Client: How does a nanobody grip a surface that mixes lysines and aspartates with greasy leucines and methionines? That is the problem posed by this site on the tRNA-binding domain of Clostridium acetobutylicum methionine--tRNA ligase.

The target is: DVDKLDLRVVKVLECEPVKKSKKLLKLKVELGGEERQVLSGISQFYKPEDLIGKKVVLVANLKPAKLMGQLSQGMILAVATDDDSKLYTLDIPEDIPTGSIVR

The starting nanobody is: QVQLVESGGGSVQAGGSLRLSCAASGSISSFNAMAWFRQAPGKGREGVAVIDSDGTYADAVKGRFTISQDNAKNTLYLQMNSLKPEDTAMYYCAATTRRFSLYLFSRLDNWDYWGQGTQVTVSS

In silico complex, binder last:
């Protein structure tokens, strides 16, 4: 059996660094009327003010996990070079509603 | 070339604790990440916890297991507290030199090196 990823558009409402982590950001995202806490390891590439208000893609059906003791209810998709010298989120135009399915 | 050997498994009653160790034949600082997996009878192998070279760690949302490592001893640890019968499984140490997303640590194809496993049995 192959698990299918549930990819959804979300909007970043809040973002702050995670204590004692060099790379984690803690985000509050809006997913079609609900809110989720999500951690993302992109702080070396994005400041919180760069992410707030952006629409990005979330893998919405991962089992929740704790990263550095903080609950994460999904994963923000990003693309990166093999050496991690560059990283970008998958950015979605503002006229696409949150909760929209990536297909 | 690289060998991972788990130890510390055994039988324990529910509510008990165990600490698993994974000794590596080479320097663990050369790995991008190390992880613990487990496999219960009749089930697929699943990720328990991961730690990367920066000390960033992730674990399943159980709150009872803590991953750590000691670079000086080339050893990865899993502290298992408040054990329940459903934790009964073969536990495996894994490592990789490749980059990957910590959120997908349970994907088996991320991991290049595997130990042979140590059995944990939790009786009620």
């Amino acid at each position: 059996d192959v698990d299918k990823l549930d990819l959804r558009v979300v909007k970043v409402l809040e973002c702050e660094p995670v204590k004692k982590s060099k790379k984690l950001l803690k985000l509050k995202v809006e997913l079609g009327g609900e809110e989720r806490q999500v951690l993302s390891g992109i702080s070396q590439f994005y400041k919180p003010e760069d992410l707030i208000g952006k629409k990005v893609v979330l893998v919405a059906n991962l089992k929740p996990a704790k990263l550095m003791g903080q609950l994460s209810q999904g994963m923000i998709l990003a693309v990166a070079t093999d050496d991690d010298s560059k990283l970008y989120t998958l950015d979605i135009p503002e006229d696409i509603p949150t909760g929209s399915i990536v297909r | 070339q690289v060998q991972l050997v788990e130890s510390g498994g055994g039988s324990v009653q529910a509510g008990g604790s165990l600490r698993l160790s994974c000794a590596a034949s080479g320097s663990i600082s050369s790995f991008n990440a190390m992880a613990w997996f487990r496999q219960a009878p009749g089930k697929g192998r699943e990720g328990v916890a991961v730690i990367d070279s920066d000390g960033t760690y992730a674990d399943a949302v159980k709150g009872r297991f803590t991953i750590s490592q000691d670079n000086a001893k080339n050893t990865l640890y899993l502290q298992m507290n408040s054990l329940k019968p459903e934790d009964t499984a073969m536990y495996y140490c894994a490592a990789t030199t490749r980059r990957f997303s910590l959120y997908l640590f349970s994907r088996l194809d991320n991991w290049d090196y595997w130990g042979q496993g140590t059995q944990v049995t939790v009786s009620s």

Consultant: Charged groups need polar partners or water, while greasy ones favor burial. All structures and outcomes here are computed, and none has been confirmed by experiment. Numbering runs sequentially along each chain, not by an antibody scheme. Each variant is built on and compared with the best design so far, called the reference.

Client: What does A58E do? In the binder's CDR2 loop, Ala58 rests against target Leu67.

Consultant: Predicted affinity falls sharply, and no reliable binding arrangement emerges. A larger, charged side chain is probably hard to accommodate against that leucine.

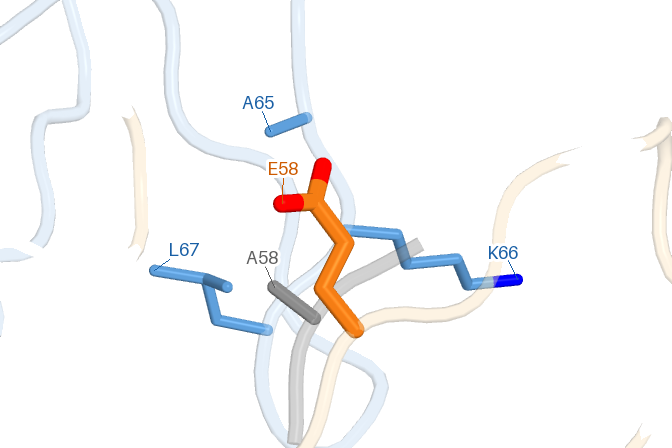
A58E near target Ala65, Lys66 and Leu67, with the old side chain gray, the new one orange and target residues blue. The close-ups each come from a single predicted structure, whose polar contacts are dashed; the text goes by what most predictions agree on, which may be fewer bonds.

Client: And T56D/Y57Q? Thr56 touches the target's Lys23, Leu24 and Met68, while Tyr57 leans on Met68 and shares a backbone hydrogen bond with it.

Consultant: This variant is superior by the score and becomes the reference. Asp56 hydrogen-bonds to target Ser21 and forms a salt bridge with Lys23, which already pairs with the binder's Asp52 and Asp54. Gln57 keeps the backbone bond but not the packing. The added polar contacts may explain the gain, though neither edit appears alone.

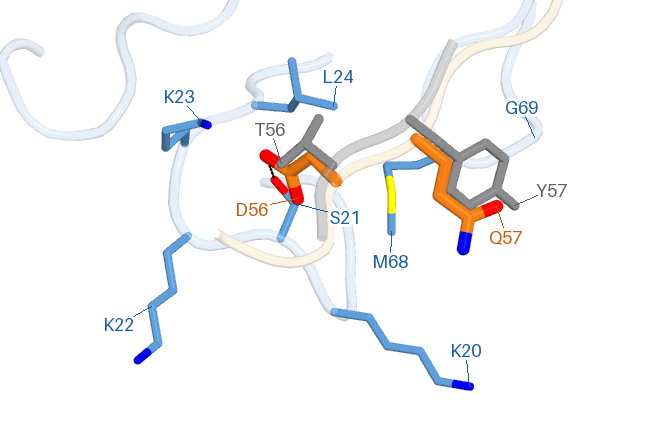
T56D/Y57Q with target Ser21, Lys23, Leu24 and Met68.

Client: What about A58V/R99N? Ala58 sits on target Leu67, and Arg99 in CDR3 has a salt bridge to target Asp84.

Consultant: Predicted affinity decreases greatly. Val58 still touches Leu67, Asn99 offers Asp84 a neutral hydrogen bond, and the binder's Asp56 loses its bridge to Lys23. Crowding at 58, lost charge pairing or both could be responsible.

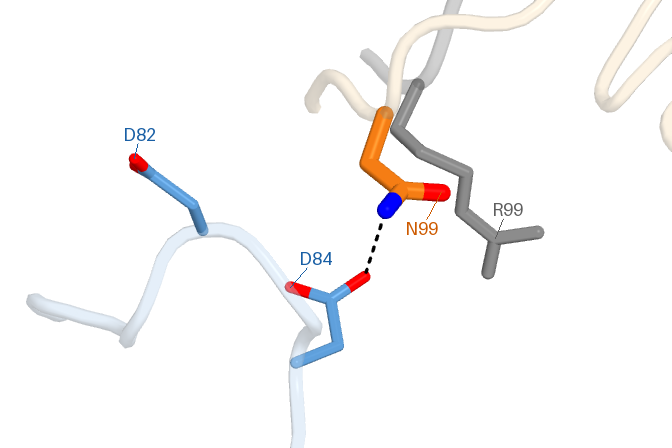
R99N beside target Asp82 and Asp84.

Client: How does D56W fare? Asp56 contacts the target's Ser21, Lys23 and Met68.

Consultant: It is far inferior by the score, with no dependable placement on the target. Tryptophan cannot make the salt bridge and is probably too bulky here.

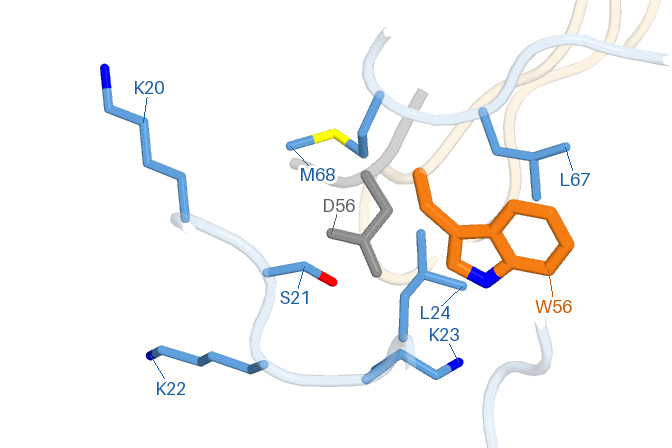
D56W among target Ser21, Lys23, Leu24 and Met68.

Client: Take D52G/D54E. Both aspartates form salt bridges with target Lys23.

Consultant: The pair is predicted to diminish binding severely, leaving the complex uncertain. Glycine removes one charge and glutamate extends the other's reach, so either could upset the arrangement around the lysine.

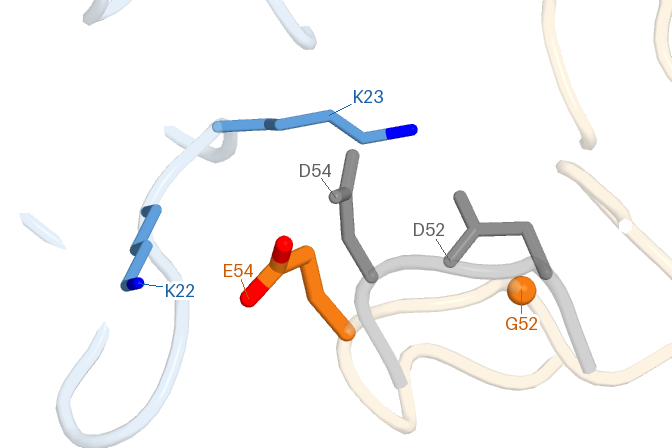
D52G/D54E beside target Lys22 and Lys23.

Client: What happens with G55I/D59N? Gly55 grazes target Met68, and Asp59 bonds backbone to backbone with target Lys66.

Consultant: Predicted affinity falls steeply, and no trustworthy structure results. Asparagine could keep a backbone bond, so I suspect isoleucine, which cannot easily adopt the loop shapes open to glycine. The edits are not separated, however.

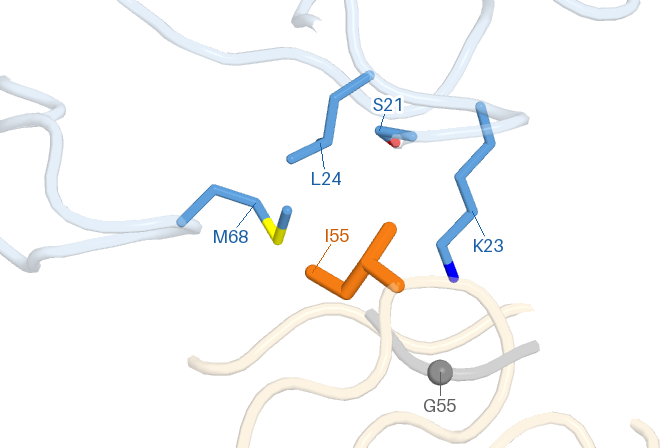
G55I near target Ser21, Lys23, Leu24 and Met68.

Client: And D52Y/S101Y? Asp52 pairs with target Lys23, while Ser101 in CDR3 only brushes target Met75.

Consultant: By the score it is much inferior, and its position on the target is unresolved. It removes a charged partner of Lys23 and adds two large rings, either of which might not fit.

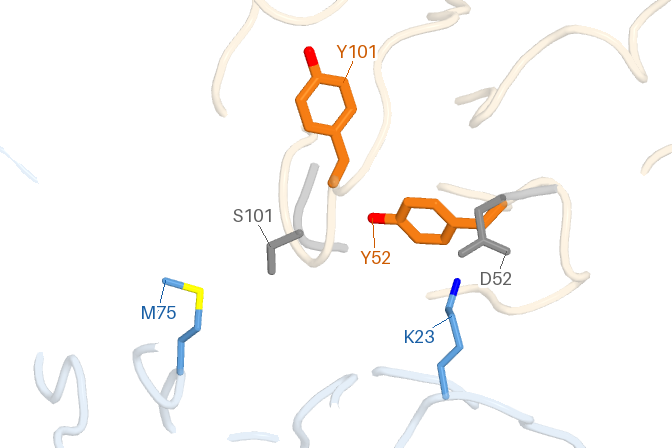
D52Y/S101Y laid onto the reference's pose, with target Lys23 and Met75.

Client: Consider D52E/D56P. Both original residues bridge to target Lys23, and Asp56 also bonds to Ser21.

Consultant: Predicted affinity decreases drastically, with no convincing complex. Glutamate keeps the charge but alters its position, while proline removes a carboxylate and constrains the backbone. Either may distort CDR2.

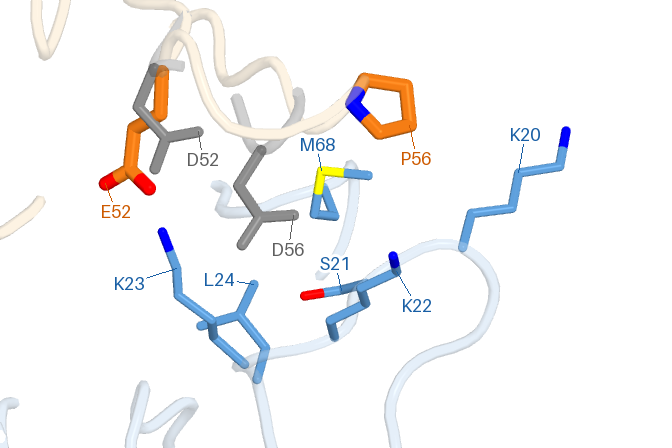
D52E/D56P laid onto the reference's pose, with target Ser21, Lys23 and Met68.

Client: What about D56S, again at the aspartate touching the target's Ser21, Lys23 and Met68?

Consultant: It is predicted to diminish binding greatly, and the binder finds no reliable fit. Bulk cannot be the cause this time. Serine has neither aspartate's charge nor the methyl group that may have helped the original threonine pack.

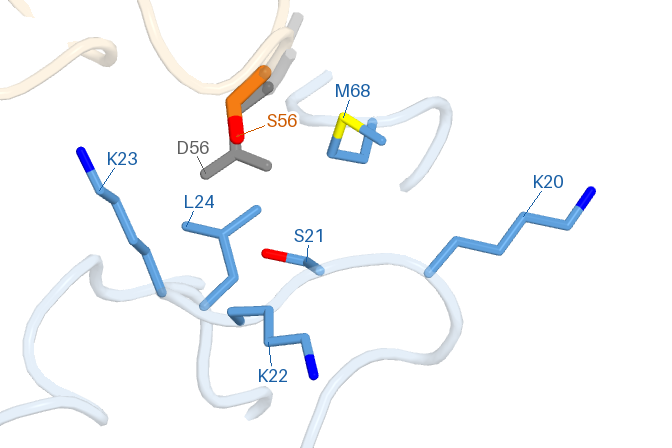
D56S with target Ser21, Lys23, Leu24 and Met68.

Client: And D52A/D56N, at two of the three aspartates paired with target Lys23?

Consultant: Predicted affinity falls heavily, again without a credible arrangement. Asparagine preserves roughly the shape of aspartate, but both edits remove negative charge, which probably leaves the lysine poorly matched.

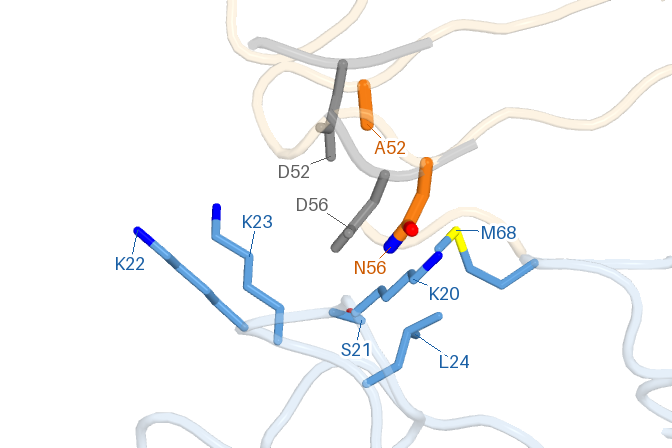
D52A/D56N near target Ser21, Lys23 and Met68.

Client: In CDR3, how does R99K/S101H do? Arg99 bridges to target Asp84, and Ser101 lies at the edge of target Met75.

Consultant: Predicted affinity rises, making this the new reference. Lys99 keeps the salt bridge and adds a hydrogen bond to the backbone of target Asp82, while His101 rests against Met75. Either addition could account for the gain.

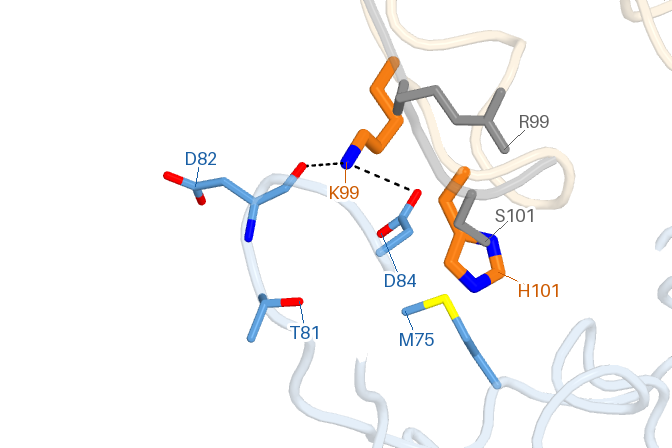
R99K/S101H with target Met75, Asp82 and Asp84.

Client: What of Y103L/L104G? Leu104 touches target Met75. Tyr103, initially near target residues 39 to 41, now lies against Leu62, Ala65, Ser72 and Gly74, bonding to the backbone of Lys63, Ser72 and Gly74.

Consultant: The variant is far inferior by the score. Leu103 touches target Leu67 and Met75 instead, without those hydrogen bonds. Gly104 makes no lasting contact, and His101 leaves Met75. Shrinking both side chains probably costs much of this loop's hydrophobic packing.

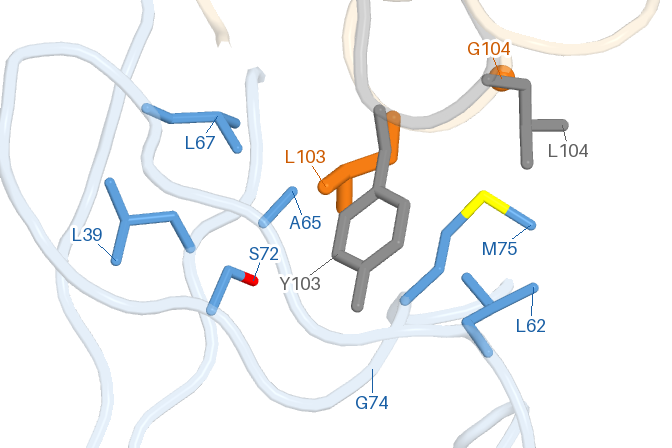
Y103L/L104G with target Leu62, Ala65, Leu67, Ser72, Gly74 and Met75.

Client: And D59I/K99N? Asp59 has its backbone bond to target Lys66, and Lys99 engages target Asp82 and Asp84.

Consultant: Predicted affinity decreases. Ile59 retains the backbone bond, but Asn99 keeps only a hydrogen bond to Asp84. The missing salt bridge is a plausible cause, as in the earlier variant with Asn99, although both carry a second edit.

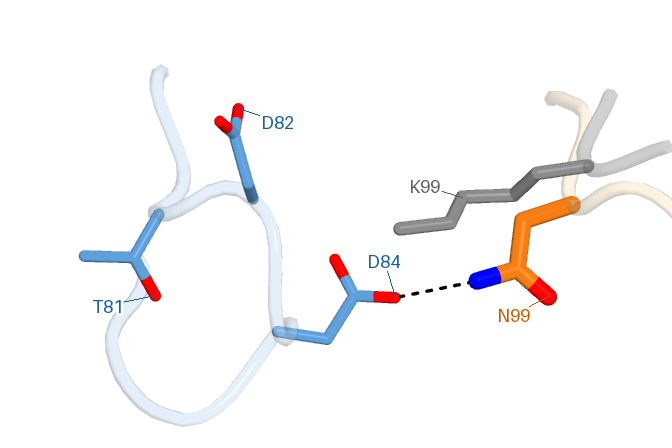
K99N near target Thr81, Asp82 and Asp84.

Client: What does D59K do to that backbone partner of target Lys66?

Consultant: It is predicted to boost binding and joins the reference. Lys59 makes the same backbone bond and nothing new, so the contacts do not explain the improvement.

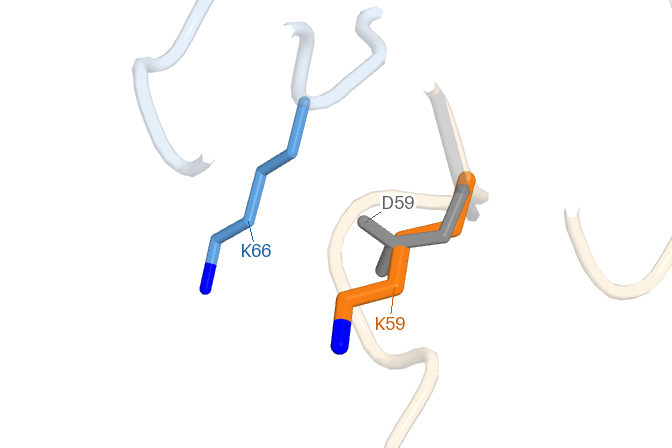
D59K beside target Lys66.

Client: How about L102P? In CDR3, Leu102 lies against target Leu67.

Consultant: This one is inferior by the score. Pro102 has no persistent contact with the target, suggesting that the longer leucine supplies useful hydrophobic packing. Proline may also bend the loop.

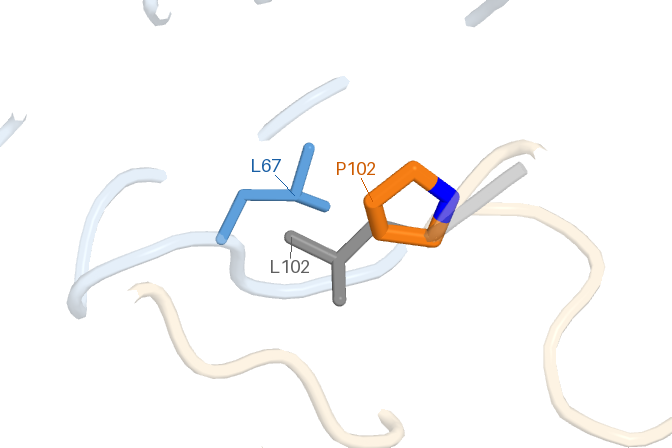
L102P near target Leu67.

Client: And Q57K/K59D? Gln57 and Lys59 make backbone bonds to target Met68 and Lys66, respectively.

Consultant: Predicted affinity falls. Both bonds survive, and Lys57 adds packing on Met68. Restoring Asp59 undoes a favorable edit and could explain the decline, so lysine at 57 cannot be judged separately.

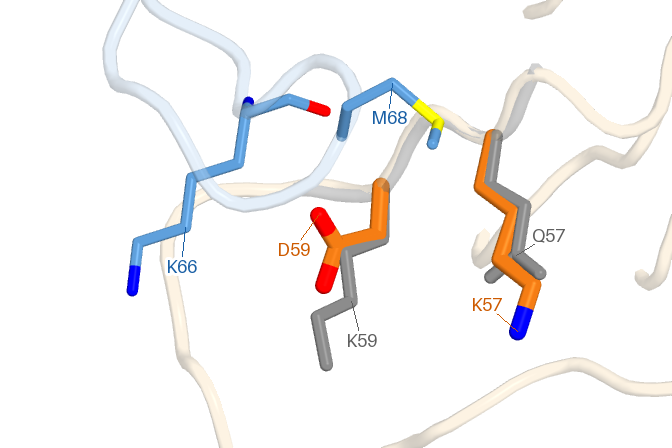
Q57K/K59D with target Lys66 and Met68.

Client: What happens with D54S/Y103F? Asp54 bridges to target Lys23, and Tyr103 both packs and hydrogen-bonds around target Lys63, Ser72 and Gly74.

Consultant: Predicted affinity is essentially unchanged, so the reference stays. Ser54 merely touches Lys23, and Asp56 loses its bridge too. Phe103 drops the hydrogen bonds but keeps most of the packing and adds target Leu67, while the binder's framework Val61 gains target Leu71. The ring may matter more than those bonds, or new packing may offset the polar losses.

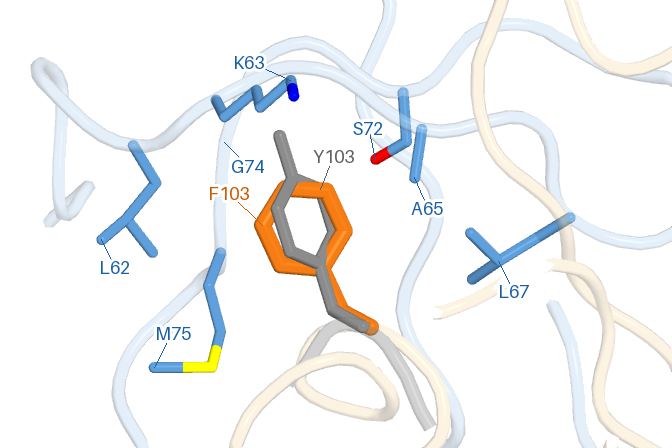
Y103F among target Leu62, Lys63, Ala65, Leu67, Ser72 and Gly74.

Client: Which design is best overall?

Consultant: The one carrying T56D/Y57Q/D59K/R99K/S101H. It is far superior to the start by the score, and its interface is predicted with confidence.

Its sequence is: QVQLVESGGGSVQAGGSLRLSCAASGSISSFNAMAWFRQAPGKGREGVAVIDSDGDQAKAVKGRFTISQDNAKNTLYLQMNSLKPEDTAMYYCAATTRKFHLYLFSRLDNWDYWGQGTQVTVSS

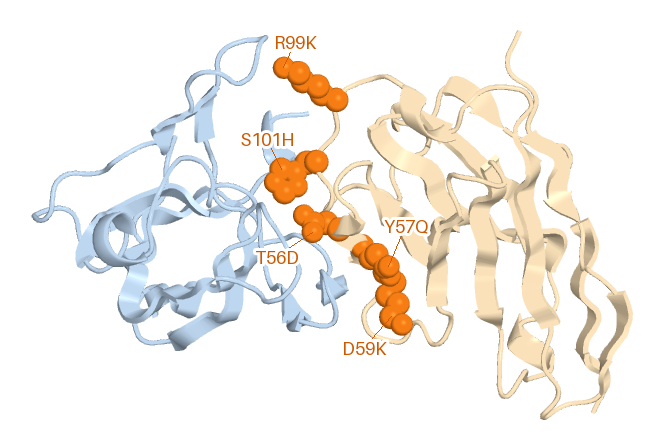
The final complex, with the target pale blue, the binder pale orange and the side chains that differ from the start as orange spheres.

Client: So what does this target want from a binder?

Consultant: The predictions favor short acidic side chains facing target Lys23, particularly Asp56, which also bonds to Ser21. Asp52 looks worth keeping, though it never changes alone, while Asp54 seems more negotiable. Binder positions 57 and 59 hold the target's Met68 and Lys66 through the backbone, with lysine preferred to aspartate at 59. Between them, a small alanine suits target Leu67.

In CDR3, the predictions favor a positive charge at 99 for target Asp84, with Lys99 and His101 the preferred pair. They also favor an aromatic ring at 103, flanked by leucines that cover the target's Leu62, Leu67 and Met75. They argue against glutamate at 58, tryptophan or serine at 56, proline at 102, and shrinking 103 and 104 together. Replacing Gly55 with a bulky residue also looks risky.